# A nanobody against an NTF2-related export protein

Our target was the NTF2-related export protein from Parachela.

Target sequence: MADFRVQFEEIGGAFVQHFYNLFDNANAESRANNLIPLFLNEQCFQTYENSKASGVEAIRACLQKLSFQKIQRSITTVDCQPLSDGVLVGVMGMVKTDEDPVHSYSETFVLRATNNNFFITNHIFRMAIHNVG

Starting nanobody: QVQLVESGGGVVQAGGSLRLSCAASGSGFSIFFEAWYRQAPGNVRRLVAAINIFQPEPNYEDSVRGRFTISRDNAENTVSLQMNSLKPEDTAIYYCNVFFLNEDTSTFSLSWGQGTQVTVSS

Predicted complex (target, then binder):
């Protein structure tokens, strides 16, 4: 396990680019189906704004509620740290959905390796707004 | 399934050159980055060079920068390591490593080749 731990920057970066490619280019109907395989079945947790989900079926339901038609994204930074069995990824950036205002956001992924396969076990998304209600 | 086959290793005199190749075979995958690692006897496996499809420049270990060049042939799904000005310290087993998406399962995976020996005689 020790050798490829030095690749945490590359793994995290590649993962983020793929995640956003799926997220940003999917229509509302396909987004959840495209993203769900990235999550570790029953051992995954998501906080998406005020919605909390555990397990892939709850996460699917959460993702299906995201109905915007267009999204524009600008990534400011991607920070990666090695874990003993995975990679911690923090993203800061800006998003614009449909005709809504541009918002800063923070997004966190924990990827765990199982038999050299990488899955999301933890996912947090927050827009940078002070009053979430 | 992805299979990695390294080739091009061998014995060479100090100051010489070798070119390693790693062919990725199989179907239904997309490669996101490729790397060469090396492992000298009694040591851990260490990164030598890497290509990430989202970055414009390859990454190199300091000790090989300027001497080694990593490159990719997209048509052949092959990554190569051109090793020039070889030193005895470069003696190691060299391993190909890829991070890829399995398109059938939508799963990210790492795969390793079996390794190819490079021996640089003084």
């Amino acid at each position: 396990m020790a050798d490829f731990r030095v690749q945490f920057e590359e793994i995290g970066g590649a993962f983020v680019q793929h995640f956003y490619n799926l997220f940003d280019n999917a229509n509302a109907e396909s987004r959840a189906n495209n993203l769900i395989p990235l999550f570790l079945n029953e051992q995954c947790f998501q906080t998406y704004e005020n919605s909390k989900a555990s397990g892939v079926e709850a996460i699917r339901a959460c993702l299906q509620k995201l109905s915007f038609q267009k999204i524009q994204r600008s990534i400011t930074t991607v920070d990666c740290q090695p874990l003993s069995d995975g990679v911690l990824v923090g993203v800061m950036g800006m998003v614009k959905t449909d005709e809504d205002p541009v918002h800063s956001y923070s997004e966190t992924f924990v990827l765990r390796a199982t038999n050299n396969n990488f899955f999301i076990t933890n996912h947090i998304f927050r827009m940078a707004i002070h009053n979430v209600g | 399934q992805v299979q990695l086959v390294e080739s091009g290793g061998g014995v060479v005199q100090a100051g010489g050159s070798l070119r390693l190749s790693c062919a990725a075979s199989g179907s239904g995958f997309s490669i996101f980055f490729e790397a060469w690692y090396r492992q000298a006897p009694g040591n851990v496996r260490r990164l030598v060079a890497a290509i990430n499809i989202f970055q414009p420049e390859p990454n190199y270990e300091d000790s090989v920068r300027g001497r080694f060049t990593i490159s990719r042939d997209n048509a052949e799904n092959t990554v190569s390591l051109q090793m020039n000005s070889l030193k005895p310290e470069d003696t190691a087993i060299y391993y190909c490593n890829v991070f890829f998406l399995n398109e059938d399962t939508s799963t990210f995976s790492l795969s390793w080749g079996q390794g190819t020996q490079v021996t640089v005689s003084s």

Every structure here was computed rather than measured, so take each effect on binding as a prediction.

## The loops facing the target's helices

Round one combined F54Y, L101V and S106Y (numbered sequentially along the chain). The binder's Phe54 had rested on target Ala14 and Gln17, Leu101 on target His18, and Ser106 on target Pro37. When modeled, the trio appeared to impair binding. No reliable pose emerged to tell us why, and the starting design remained the parent sequence.

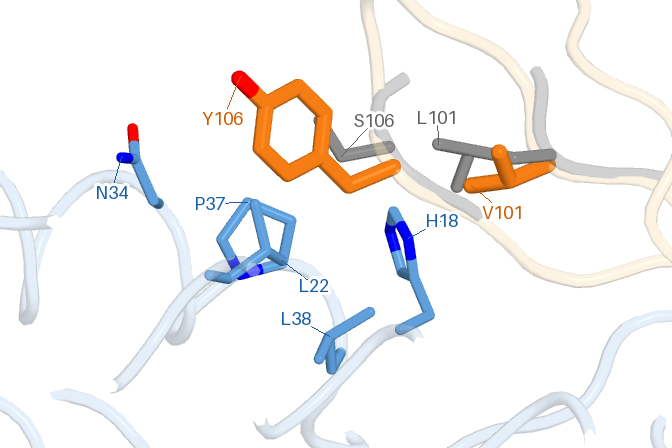
S106Y and L101V near target His18, Leu22, Asn34 and Pro37, with old side chains gray, new ones orange and target residues blue. The close-ups each come from a single predicted structure, whose polar contacts are dashed; only those that persist from model to model count as bonds in the text.

Round two tried F33V in CDR1, where phenylalanine had touched target Gln7, Glu10 and Ile11. Per the predictions, this mutation boosted binding. Valine kept only the Glu10 contact, so perhaps the ring had been too bulky here. F33V joined the parent sequence.

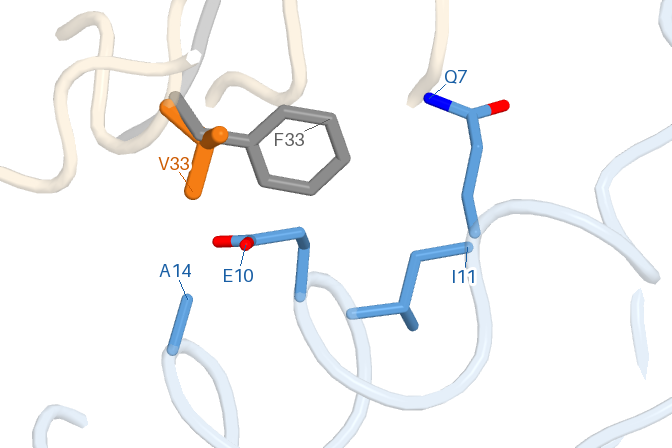
F33V beside target Gln7, Glu10, Ile11 and Ala14.

Round three brought F54G, N59D and L101E. Phe54 had lain against target Ala14 and Gln17, while Asn59 and Leu101 only grazed target Glu10 and His18, respectively. Together, the changes sharply decreased predicted affinity and were dropped. The binder's placement became uncertain; losing a ring or putting an acid near Glu10 may have contributed.

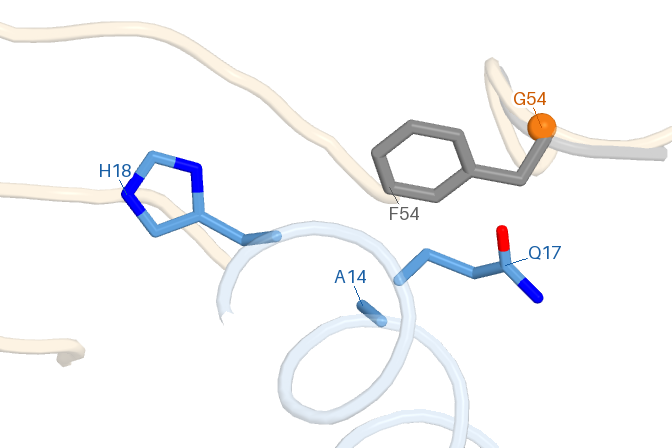
F54G laid onto the earlier pose, with target Ala14, Gln17 and His18.

In round four came F54I, N97Y and S109I. Phe54 had covered target Ala14 and Gln17, while Asn97 had hydrogen-bonded to target Gln7, and Ser109 to target Asn117. If you made all three mutations, predicted binding went far down, with no trustworthy pose. Replacing the hydrogen-bonding side chains was a plausible cost, though neither change was tested alone.

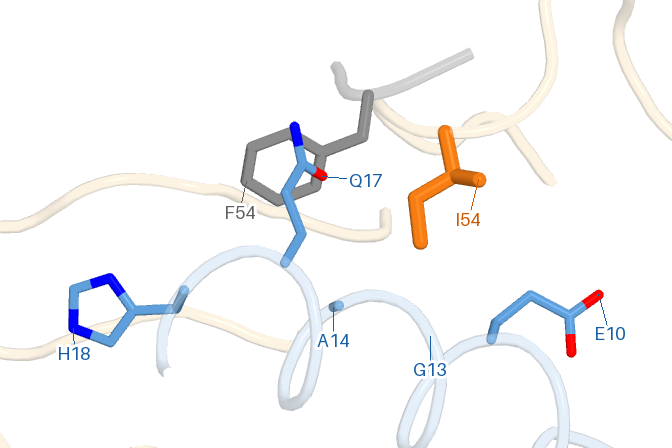
F54I near target Glu10, Ala14, Gln17 and His18.

Round five combined F32T, N52Y and F99K. Phe32 had touched target Ala14 and His18, Asn52 had brushed target Glu10, and Phe99 had sat against target Ile11, Ala14 and Phe118. The modeled combination appeared to impair binding severely and could not be placed reliably. Lysine's charge probably suited that greasy patch poorly, but any of the mutations could have mattered.

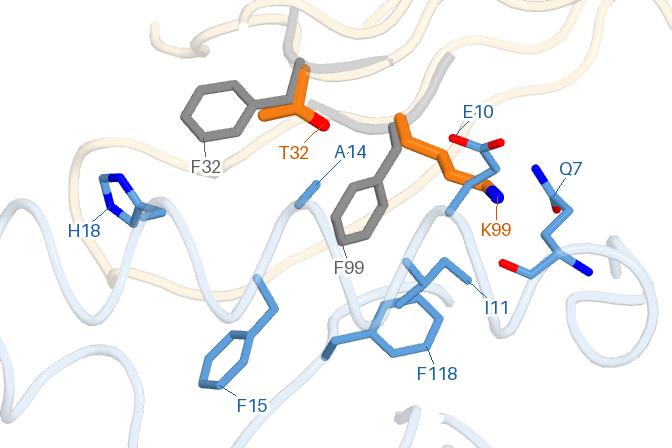
F99K and F32T laid onto the earlier pose, with target Ile11, Ala14, His18 and Phe118.

Round six made F54Y alone, adding a hydroxyl to the ring that met target Ala14 and Gln17. By the calculations, it appeared to compromise binding. Tyrosine kept Gln17 but lost Ala14, suggesting that accommodating the hydroxyl shifted the ring. The parent sequence kept Phe54.

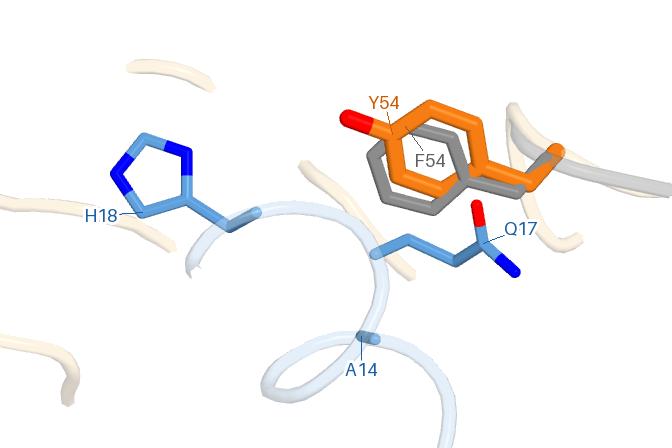
F54Y beside target Ala14, Gln17 and His18.

## The patch around target Ile11

Round seven tried F99Y in CDR3, on the ring that contacted target Ile11, Ala14 and Phe118. Within the binder, this change greatly decreased predicted affinity. There was no dependable pose to inspect, but burying a hydroxyl among nonpolar side chains was likely expensive.

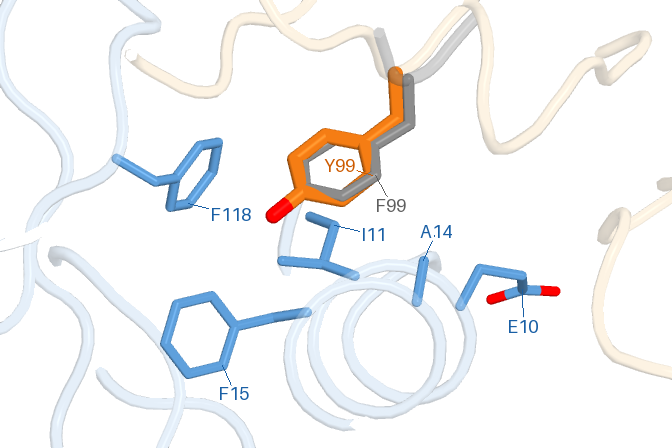
F99Y among target Ile11, Ala14, Phe15 and Phe118.

Round eight replaced the same ring through F99R. With arginine there, expected binding fell steeply, and the pose was again unresolved. A long, charged side chain presumably had to shed water with little compensation from this patch.

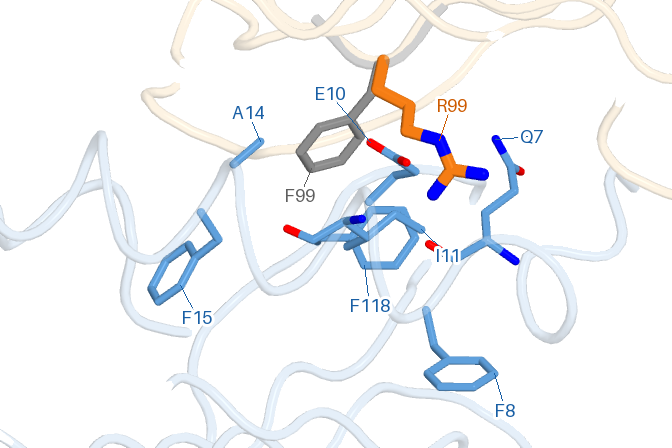
F99R laid onto the earlier pose, with target Glu10, Ile11, Ala14 and Phe118.

Round nine, F99G, removed that side chain from the patch altogether. In the model, this appeared to weaken binding greatly, leaving no convincing pose. Glycine probably left a gap and loosened the loop. The parent sequence still carried only F33V.

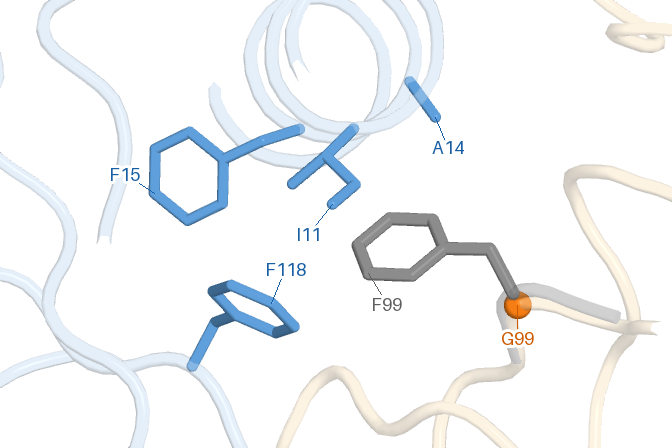
F99G opposite target Ile11, Ala14, Phe15 and Phe118.

## CDR3 between the helices and the strand

Round ten combined L101V, S106Y and T107Q. Leu101 had skimmed target His18, Ser106 had touched target Pro37, and Thr107 had leaned on target Phe119. Per the predictions, the set boosted binding substantially, and all three entered the parent sequence.

Val101 now nestled against His18. Tyr106 made a hydrogen bond to His18 through its backbone and reached target Leu22 and Asn34. Gln107 lay along target Asn117 and Phe119 and hydrogen-bonded to the Phe118 backbone. Other contacts shifted too, with binder Phe108 gaining target Ala14 as Phe32 and Phe54 lost it.

The larger side chains may have tied the loop to both helices and strand, though no single mutation could claim the credit. Notice that L101V and S106Y had also appeared in round one, where F54Y may have masked their value.

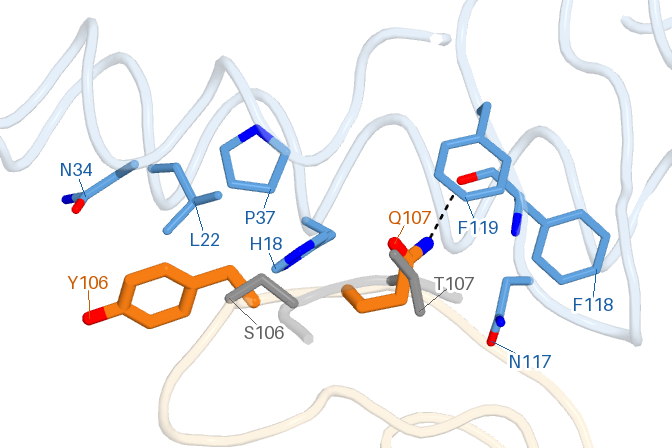
T107Q and S106Y with target His18, Leu22, Asn34, Asn117, Phe118 and Phe119.

Round eleven tried F99L, where the ring now touched target Glu10, Ile11 and Ala14. The change greatly increased the binder's predicted affinity and was carried forward. Leucine held Glu10 and Ile11, while binder Phe32 and Phe54 regained Ala14 and Phe108 reached Ile11. A smaller but still hydrophobic side chain seemingly let its neighbors settle closer, without the polarity of tyrosine or arginine or the void left by glycine.

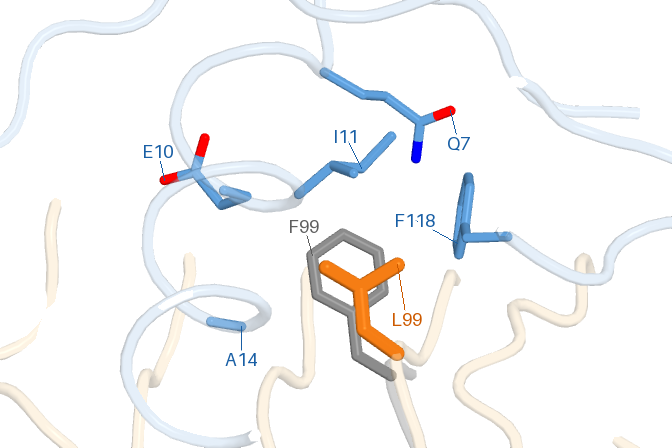
F99L beside target Glu10, Ile11, Ala14 and Phe118.

Round twelve made F108E. Phe108 had nested among target Ile11, Ala14, Phe15 and Phe118, pairing backbone to backbone with Phe118. If you put glutamate there, predicted binding went down sharply. Glutamate kept the pairing, still touched Phe15 and Phe118, and even hydrogen-bonded to the Phe15 backbone, but it lost Ile11 and Ala14. That new bond probably could not pay for burying a charge, and Phe108 stayed.

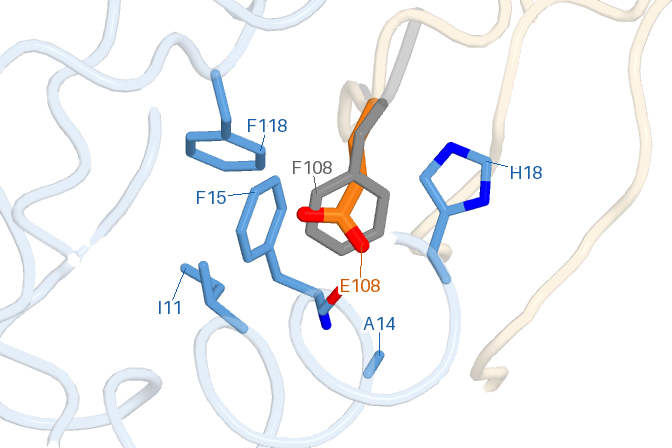
F108E among target Ile11, Ala14, Phe15, His18 and Phe118.

Round thirteen tested T105S, at a threonine in only glancing contact with target Asn34 and Pro37. As modeled, it appeared to leave binding essentially unaffected. Serine grazed the same residues, so the missing methyl group probably mattered little. The parent sequence retained threonine.

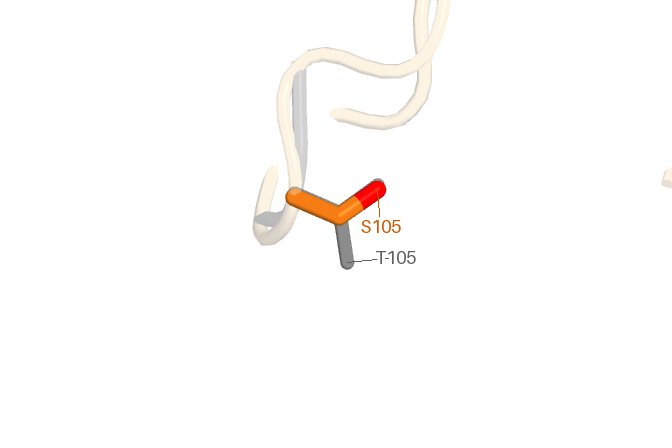
T105S, with no target residue near enough to be drawn.

## CDR1 and the far end of CDR3

Round fourteen introduced V33K, where valine had rested on target Glu10. According to the calculations, it badly compromised binding and was set aside. Lysine did form a salt bridge with Glu10, but binder Phe32 and Phe54 lost target Ala14, and Phe108 traded target Ile11 for His18. Like the original phenylalanine, lysine may have been too large for this spot.

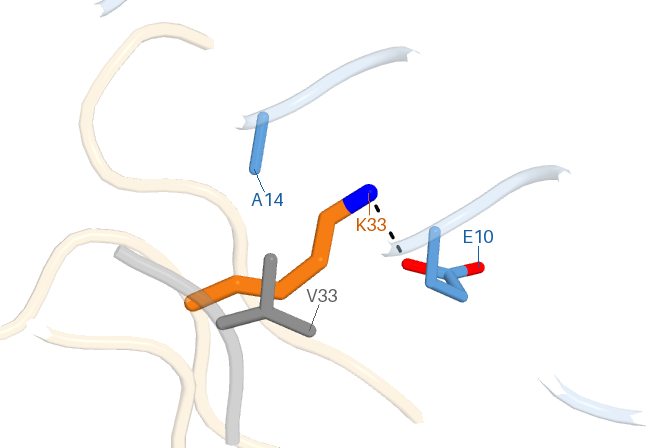
V33K beside target Glu10 and Ala14.

Round fifteen combined F32E, S109N and L110Y. Phe32 had covered target Ala14 and His18, and Ser109 had hydrogen-bonded to target Asn117. Leu110 had touched target Ala2, Asn116 and Phe118, pairing with the Asn116 backbone. These changes decreased predicted affinity and were not kept.

Asn109 preserved the bond to Asn117, and Tyr110 added contact with target Met1 and hydrogen bonds to Asn116 and the Ala2 backbone. Glu32, however, scarcely reached its old partners. Losing that aromatic packing may have outweighed the additions, although the mutations were never separated.

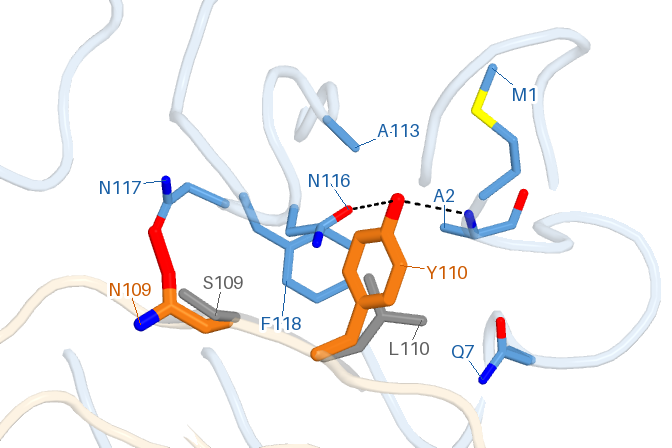
L110Y and S109N with target Met1, Ala2, Asn116, Asn117 and Phe118.

## The whole interface

The best design came from round eleven and carried F33V, F99L, L101V, S106Y and T107Q. It was predicted to bind far better than the starting nanobody, with a confidently modeled interface.

Final sequence: QVQLVESGGGVVQAGGSLRLSCAASGSGFSIFVEAWYRQAPGNVRRLVAAINIFQPEPNYEDSVRGRFTISRDNAENTVSLQMNSLKPEDTAIYYCNVLFVNEDTYQFSLSWGQGTQVTVSS

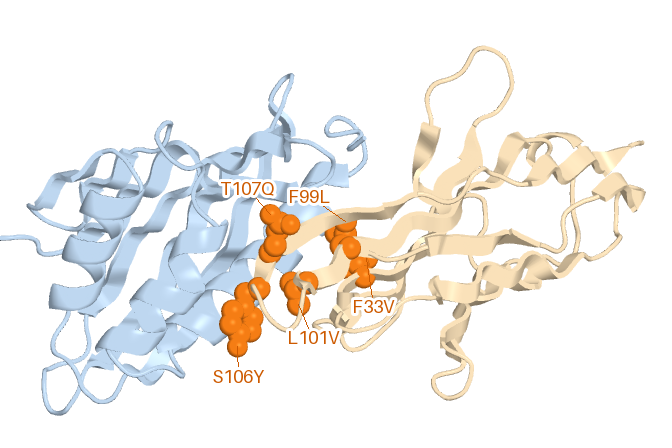
The final complex, with the target pale blue, the binder pale orange and side chains that differ from the start as orange spheres.

So what did this target want? The predictions favored a hydrophobic center, with binder Phe108 among target Ile11, Ala14, Phe15 and Phe118, and a medium-sized leucine nearby at binder position 99. Along the helix, they favored a compact valine at binder position 33 and phenylalanine at 54, and probably at 32.

They also favored binder Val101, Tyr106 and Gln107 as a group, spanning target His18, Leu22, Asn34 and the strand. The best model kept the backbones of binder Phe108 and Leu110 paired with target Phe118 and Asn116. Its small polar Asn97 and Ser109 hydrogen-bonded to target Gln7 and Asn117, while framework Tyr37 and Trp112 also rested against Gln7.

The predictions argued against charge at binder positions 99 or 108, an added hydroxyl at 54 or 99, glycine at 99, and bulk at 33. Where a new salt bridge or hydrogen bond came at the expense of the central hydrophobic packing, they favored keeping the packing.